Mutational analysis of a nanobody against a Zn-ribbon domain-containing OB-fold protein

The target was a Zn-ribbon domain-containing OB-fold protein from Pseudomonadota.

Target sequence: MTTTTDSLASHGNPLLPEFLAAGSEGRLLLRWCNACERSHWYPRHICPHCFNPATAWRESPGLGEIYAFSIMRRAATPYVIAYVQLDEGVTMMTNIQTHDLDGVRIGQRVRATFGGPALADGLPVFRRVE

Starting nanobody, numbered sequentially along the chain: QVQLVESGGGLVQAGGSLRLSCVVSGSFTNDDILGWYRQAPGKQRELVAAIFGRGKTYYVDSVKGRFTISKDNAKKTVYLQMNSLKPEDTADYFCNLDRLFPFGSEVWGQGTQVTVSS

Modelled complex:
């Protein structure tokens, strides 16, 4: 059965389609505020830092570090939820894709990848870059 | 759990006026961004106007001078006064509340239809 209660077109953020399309191509987009020169992740027309409407897309290399994490050991397939702080100063809640859950530590360098099993298509997960 | 209910749409002749209302079932504060978006047939939804802080506003260029967004925190209501309406303003109009949480926090109404005849 298809879920038909809400259409993304009737209830969705109009910036999300471009973000997801870029992610399907392996590209991470952030919103950039031309007024205060800060980025944010959840796409908005109005800057959440300074409330200026001068926001635009900016591609991120997807490089950052693990700011915090939790290992979900009781899940059927254990996995890592993490807050990753990108070099642009933006924090994302995401997953760390790794075969070594116990080796995950705060401060490790990570890079965004796409198409991982933990999230829907177009959304990033992160791998350590060692 | 917050819900938004728009009202005030309808059929109006070019040059006419309409006032849209959006009642918020929860509450909002000056830290929230409230907005009106519109979606014309076959087009993507677009921002029309936003209000934030103690009444600072933003308008898309095509509606500046014709539309006015306002809010009443006590009545939990956001308004869009639309004057000098043009046929190109025909669209479904949606209210939006964004609490600005870093990981997403926006809520949408179901919309109200505005049709402007020539």
């Amino acid at each position: 059965m298809t879920t038909t209660t809400d259409s993304l077109a009737s209830h969705g953020n109009p910036l999300l389609p471009e973000f997801l399309a870029a992610g399907s191509e392996g590209r991470l987009l952030l919103r950039w505020c031309n007024a205060c020169e800060r980025s944010h992740w959840y796409p908005r027309h109005i800057c959440p830092h300074c409330f200026n409407p001068a926001t635009a897309w900016r591609e991120s290399p997807g490089l950052g570090e693990i700011y915090a994490f939790s290992i979900m050991r009781r899940a059927a397939t254990p996995y890592v939820i993490a807050y990753v702080q990108l070099d642009e100063g933006v924090t994302m809640m995401t997953n760390i894709q790794t075969h070594d859950l116990d080796g995950v530590r705060i401060g490790q360098r990570v890079r965004a990848t796409f198409g991982g099993p933990a999230l829907a298509d177009g959304l990033p997960v992160f791998r350590r870059v060692e | 759990q917050v819900q938004l209910v728009e009202s005030g749409g309808g059929l109006v002749q070019a040059g006419g006026s309409l006032r849209l209302s959006c009642v918020v079932s929860g509450s909002f504060t000056n830290d929230d961004i409230l907005g009106w978006y519109r979606q014309a047939p076959g087009k993507q939804r677009e921002l029309v106007a936003a209000i934030f802080g103690r009444g600072k506003t933003y308008y898309v260029d095509s509606v500046k001078g014709r539309f006015t967004i306002s809010k009443d925190n006590a009545k939990k209501t956001v308004y869009l006064q639309m004057n000098s309406l043009k046929p190109e303003d025909t669209a479904d109009y949606f209210c939006n509340l964004d609490r600005l949480f870093p990981f997403g926090s926006e809520v949408w109404g179901q919309g109200t239809q505005v049709t402007v005849s020539s």

All structures and outcomes described here were predicted by computation, and none was measured experimentally.

1. The first variant combined Y58->R, F103->L and E106->K, and ranked far below the starting nanobody, which remained the reference. Originally, Y58 in CDR2 lay against target I46 and P53. In CDR3, F103 covered target Y83, T91, M92 and M93, while E106 hydrogen-bonded to target N13 and Y42. The variant could not be docked reliably, so the loss could not be traced to any one change.

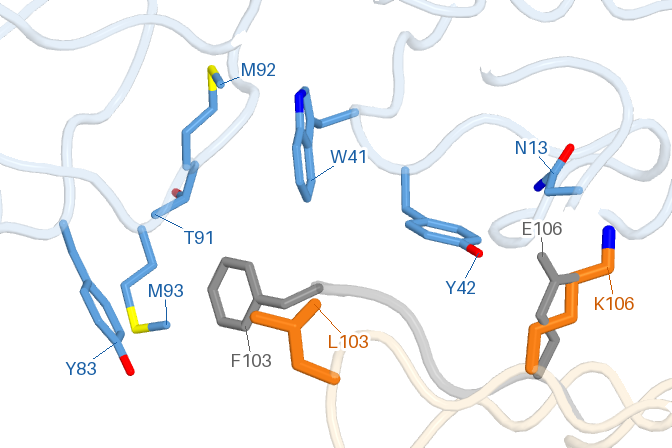
F103->L and E106->K overlaid on the earlier pose near target N13, Y42, Y83 and M93, with old side chains gray, new ones orange and target residues blue. Only one of the repeated predictions is pictured each time, with dashes for its possible hydrogen bonds; some don't hold up in repeat predictions, and the text doesn't count them.

2. F52->R and F103->D together gave a predicted gain. In CDR2, R52 preserved the contact with target F51 and added a hydrogen bond to the backbone of target P48, which a phenylalanine side chain cannot donate. D103 retained only M93 from the old hydrophobic patch. The pose shifted, bringing binder A50 and K56 onto target F51, while binder Y37 left target P14, L100 left F51, and F101 lost its backbone hydrogen bond to target R44. Neither mutation was tested alone, but broad coverage of the patch appeared dispensable. This variant became the reference.

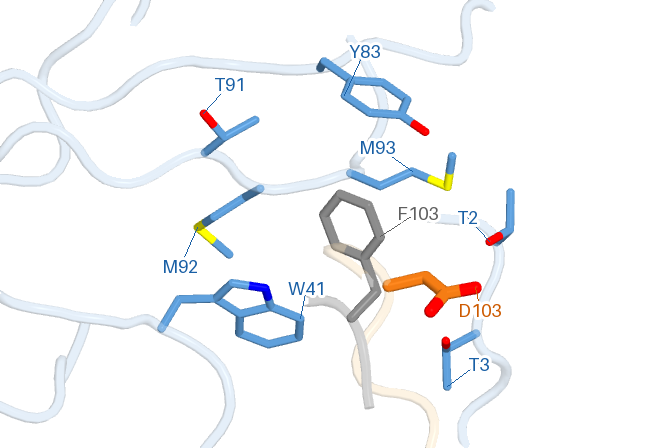
F103->D beside target W41, Y83, T91, M92 and M93.

3. Computed binding went down sharply with D98->N, P102->G and D103->Q, all in CDR3. In the reference, D98 formed a salt bridge with target R44, the backbone of P102 hydrogen-bonded to target W41, and D103 touched target M93. No credible complex emerged. The variant removed two negative charges and probably loosened the loop, and these effects could not be separated here.

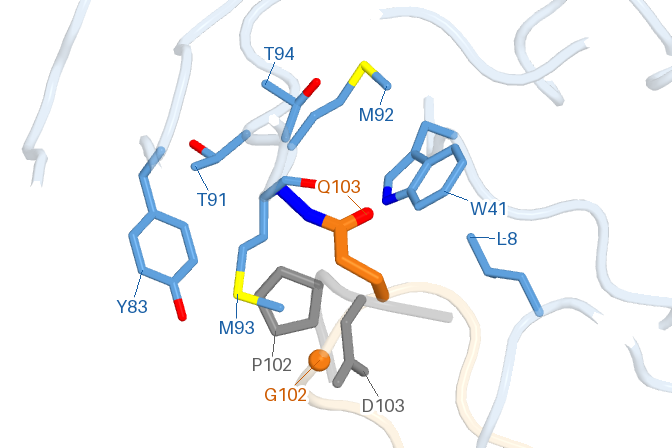
D103->Q and P102->G near target W41, Y83 and M93.

4. A large predicted loss followed R52->W, D98->V and D103->P. Valine could not reproduce the salt bridge to target R44, tryptophan lacked the flexible reach of arginine toward the target P48 backbone, and proline would have constrained CDR3. These explanations remained conjectural because the binding mode was uncertain.

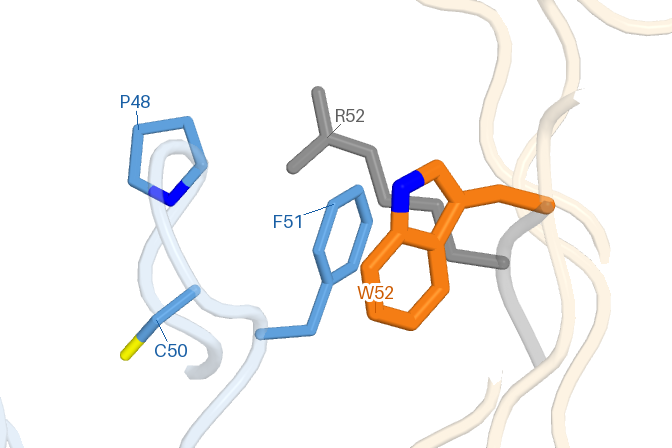
R52->W next to target P48, C50 and F51.

5. With A50->Y, T57->L and P102->W, the modelled interface deteriorated greatly. In CDR2, Y50 extended the alanine's contact with target F51 to include I46 and a hydrogen bond to the F51 backbone. However, L57 lost the threonine's faint touch on F51, and W102 made no stable contact in place of the proline's backbone bond to target W41. In the shifted pose, binder L47 reached target P53 and W108 reached P14, but R52 lost its bond to target P48, K56 left F51 and Y58 left I46. The new contacts apparently did not compensate for those displaced.

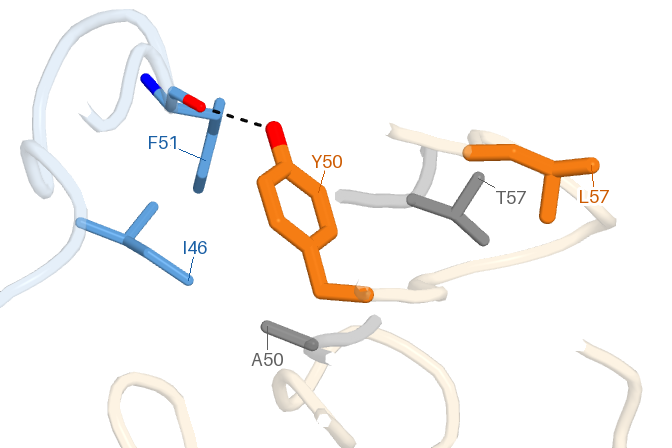
A50->Y and T57->L shown with target I46 and F51.

6. The variant carrying A50->T, Y58->H and G104->R ranked much lower than the reference. Binder A50 had rested on target F51, Y58 on I46 and P53, and G104 had only grazed W41 and Y42. Added polarity against the hydrophobic surface, or a bulky cation in CDR3, may have been unfavorable, but there was no dependable pose in which to check.

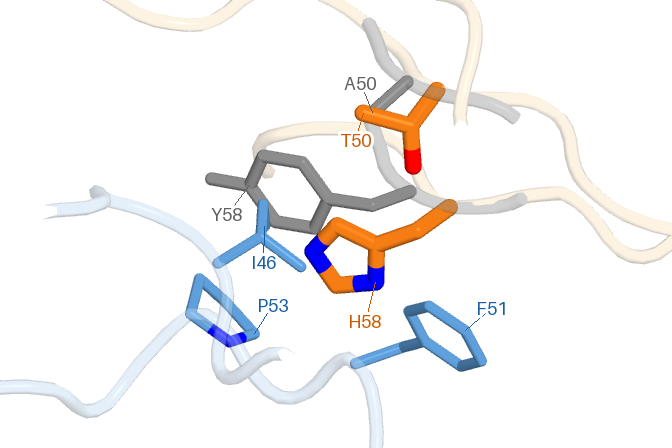
Y58->H and A50->T near target I46, F51 and P53.

7. Predicted affinity decreased steeply with A50->T, Y58->F and P102->F, and again no convincing pose was found. Phenylalanine preserved the ring that had met target I46 and P53, so it seemed the mildest change. Branching beside target F51, or replacing the proline that bonded to target W41, were plausible causes, although neither was isolated.

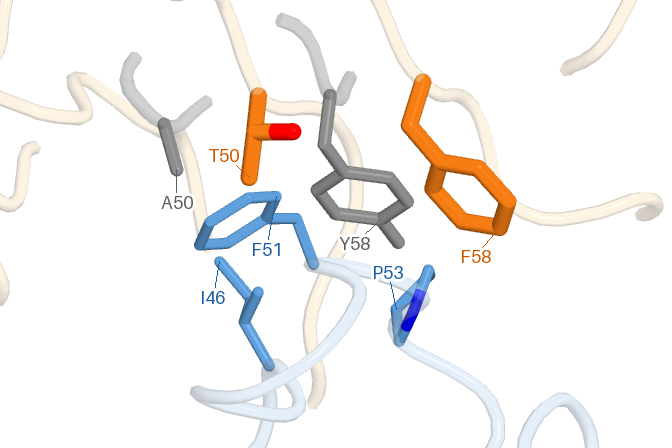
Y58->F and A50->T with target I46, F51 and P53.

8. D98->N alone produced a large predicted loss. Asparagine has nearly the shape of aspartate but no charge, and the variant could no longer be placed reliably on the target. This implicated the salt bridge to target R44, and showed that this mutation could by itself have accounted for the outcome of variant 3.

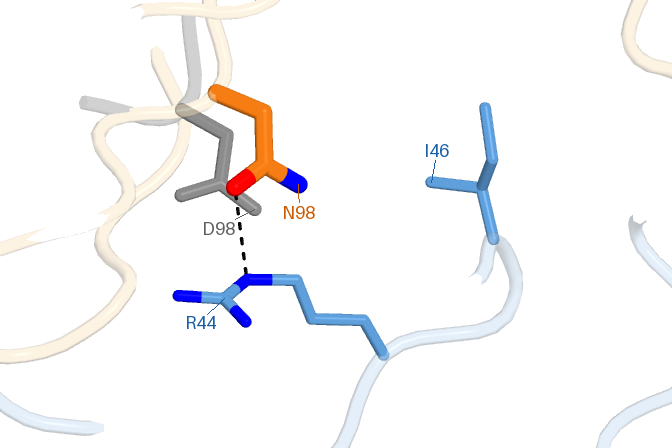
D98->N beside target R44 and I46.

9. Computed binding went up with I33->Q in CDR1. Glutamine lay against target I46 and F51, as isoleucine had, while binder Y58 gained contact with target F51 and framework W108 with target P14. The benefit may have come from a subtle reseating of the nanobody, since the contacts at position 33 did not explain it. The mutation was carried into the new reference.

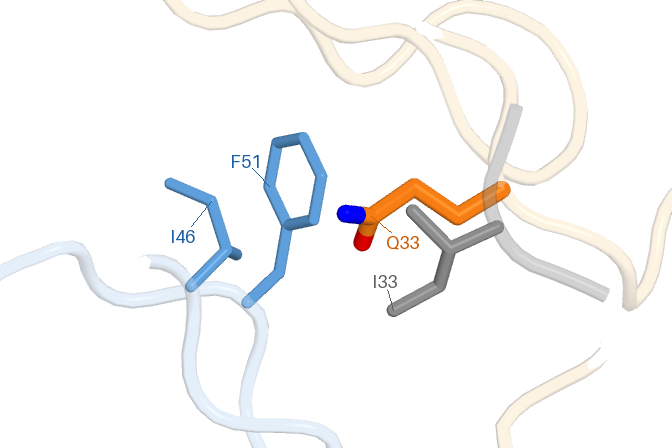
I33->Q next to target I46 and F51.

10. D98->L ranked far lower than this reference. Leucine offered a hydrophobic surface where aspartate had both lain against target R44 and paired with its charge. No trustworthy pose resulted, suggesting that nonpolar bulk could not replace the ionic interaction.

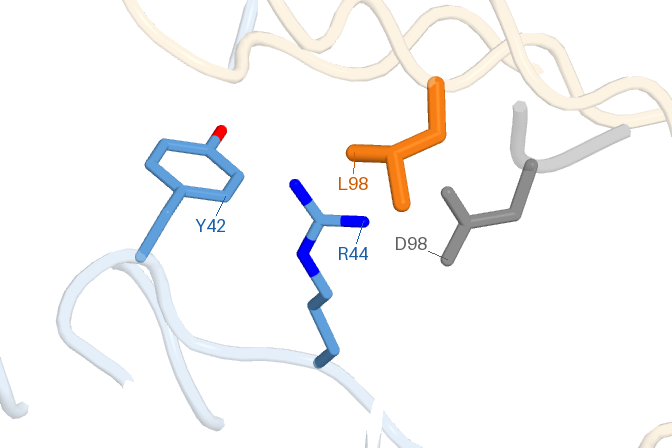
D98->L near target Y42 and R44.

11. The CDR2 mutations K56->I, T57->F and Y58->W left predicted affinity essentially unchanged. I56 kept the contact with target F51, F57 remained marginal to it, and W58 held target I46 and P53 but not F51. Binder framework residues Q44 and R45 reached target P14, whereas Q33 left target I46 and D98 kept its salt bridge with less packing on target R44. This stretch tolerated larger hydrophobic groups without evident benefit, and the reference was retained.

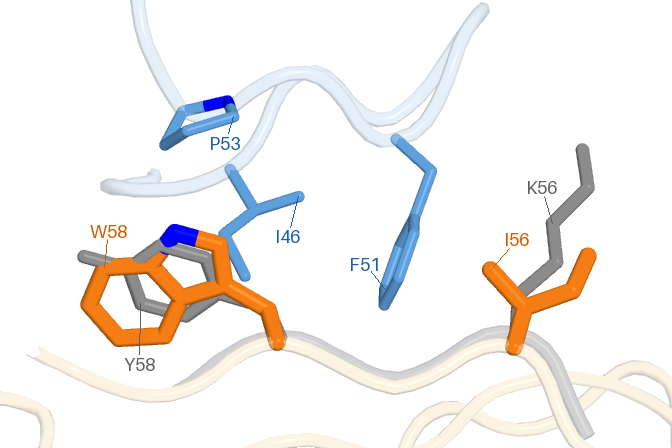
Y58->W and K56->I with target I46, F51 and P53.

12. F101->Y in CDR3 made no appreciable difference to computed binding and was not adopted. Phenylalanine had touched target P48, whereas tyrosine found no persistent partner. Binder R52 now packed against P48 and L100 against target R44, while W108 lost its contacts with target H11. An aromatic contact from position 101 therefore seemed unnecessary.

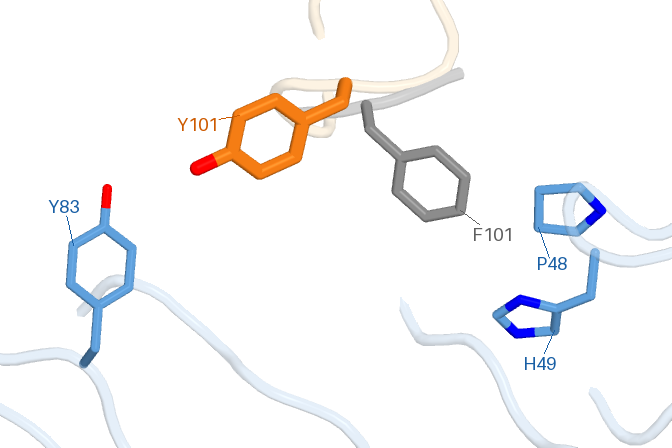
F101->Y near target P48, H49 and Y83.

13. Predicted affinity decreased with D98->A. Alanine scarcely reached target R44, and the salt bridge disappeared. The backbone of binder R99 picked up a hydrogen bond to R44, but Y58 left target F51 and W108 lost its bond to target H11. The result again pointed to a need for the charge, although the contacts did not establish why alanine cost less than asparagine or leucine.

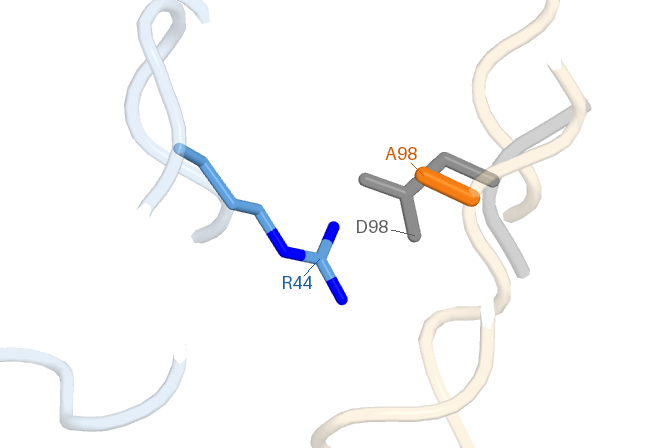
D98->A facing target R44.

14. The T57->V variant ranked level with the reference, which was kept. Both side chains only brushed target F51, so exchanging a hydroxyl for a methyl group presumably mattered little. Binder E106 lost its packing on target H11, and W108 its hydrogen bond to that residue, without apparent cost.

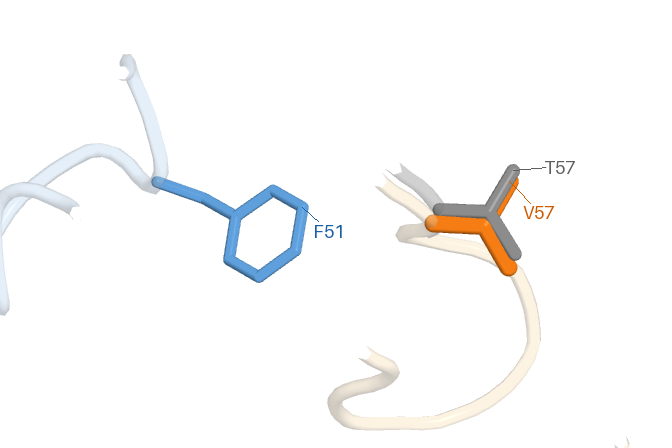
T57->V beside target F51.

15. The modelled interface improved with T57->I, F101->E and G104->S. I57 stayed peripheral to target F51. E101 traded the contact with target P48 for a backbone hydrogen bond to target R44, and S104 settled against target Y42, which glycine had only skimmed. Binder D103 also gained a backbone bond to R44, R52 packed against P48, and framework R45 reached target P14. Meanwhile, Q33 withdrew from target I46 and F51, and E106 lost its packing on target N13. A more acidic CDR3 may have suited the region around R44, although E101 formed no salt bridge. All three mutations entered the reference.

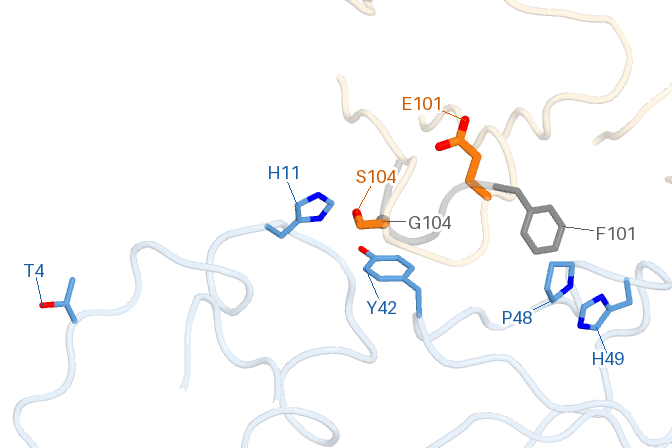
G104->S and F101->E near target H11, Y42, P48 and H49.

16. The reversion S104->G was neutral for predicted affinity. Glycine only grazed target Y42 and R44. Binder D103 lost its backbone bond to R44, L100 left target P48 and R45 left target P14, while E106 regained its packing on target N13. Serine stayed in the reference, but the preceding gain apparently rested on F101->E, T57->I or both.

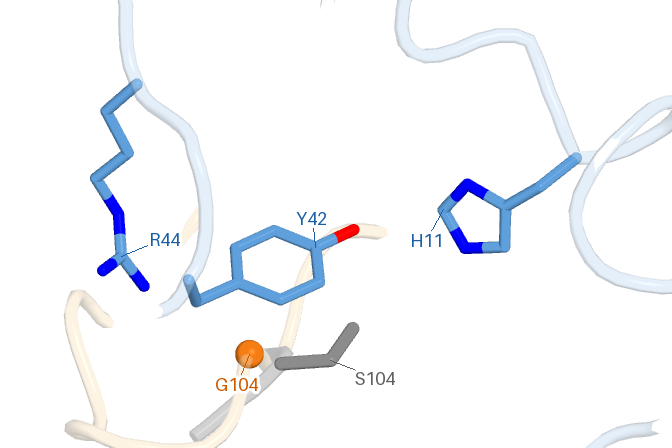
S104->G with target H11, Y42 and R44.

17. D98->Q with S104->A resulted in a predicted loss. Q98 still touched and hydrogen-bonded to target R44, but without the salt bridge, and A104 contacted target W41 as well as Y42. Binder R52 lost its backbone partner, target C47, and its packing on P48, while the backbone bond to R44 passed from E101 to R99. Extra packing by binder Q33 and E106 did not make up the difference. Given the single mutants at position 98, charge removal was the likelier cause.

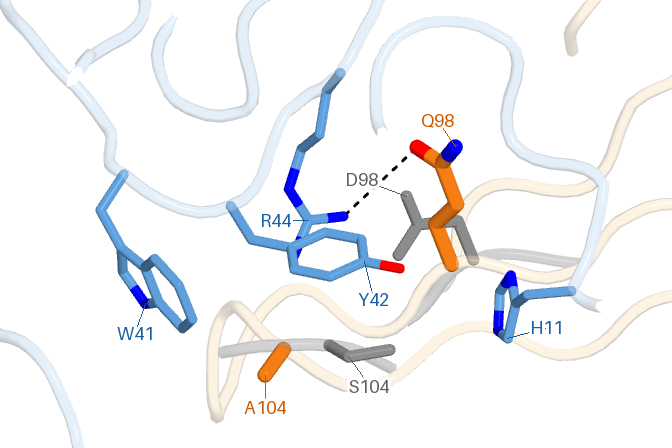
S104->A and D98->Q near target W41, Y42 and R44.

18. Computed binding went down with S104->Q and E106->L. Q104 made only glancing contact with target Y42 and R44. L106 lay against target N13 and Y42 but could not form the glutamate's hydrogen bonds to them. Binder S105 gained contact with target H11, yet both it and D103 lost bonds to R44, and R52 no longer packed on target P48. The weakened polar network offered a plausible explanation, though the two mutations were not separated.

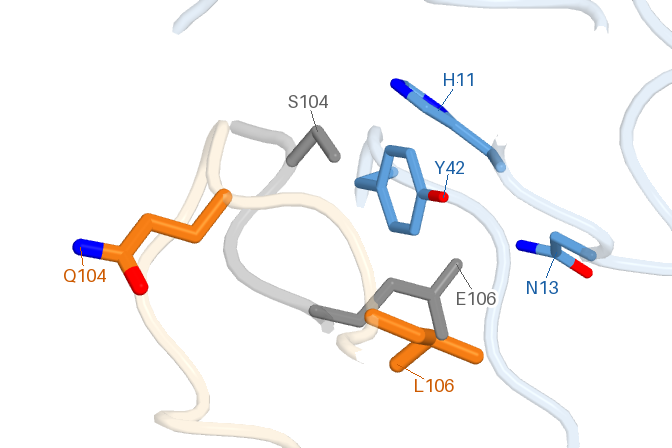
E106->L and S104->Q beside target H11, N13 and Y42.

The best design was variant 15, which carried I33->Q, F52->R, T57->I, F101->E, F103->D and G104->S. It had a confidently modelled interface and ranked far higher than the starting nanobody.

Final sequence: QVQLVESGGGLVQAGGSLRLSCVVSGSFTNDDQLGWYRQAPGKQRELVAAIRGRGKIYYVDSVKGRFTISKDNAKKTVYLQMNSLKPEDTADYFCNLDRLEPDSSEVWGQGTQVTVSS

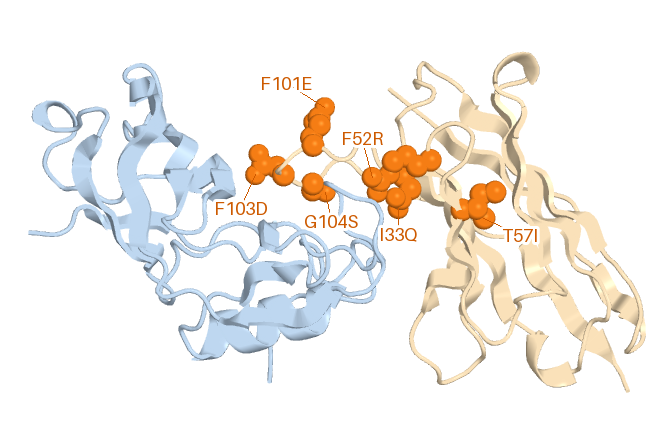
The final complex, with the target pale blue, the binder pale orange and side chains differing from the start shown as orange spheres.

The predictions most clearly favored a negative charge at binder position 98 opposite target R44, since every variant that replaced this aspartate ranked lower. Around it they favored a polar CDR3, with E101, D103 and S105 hydrogen-bonding to R44, P102 and D103 to target W41, and E106 to target N13 and Y42. Serine or glycine served equally at position 104.

At the hydrophobic surface formed by target I46, P48, F51 and P53, the preferred design placed an aromatic residue at binder position 58, with K56 alongside and an arginine at 52 donating hydrogen bonds to the target C47 and P48 backbone. Glutamine was preferred to isoleucine at 33, while position 57 was tolerant. The binder framework completed the interface, with Y37, Q44 and R45 on target P14, L47 on target H45 and I46, and W108 on target H11, G12 and N13.

Above all, the predictions argued against neutralizing binder D98. They also cautioned against enlarging A50, replacing P102 or removing the carboxylate of E106, although those changes were only tested in combination with others.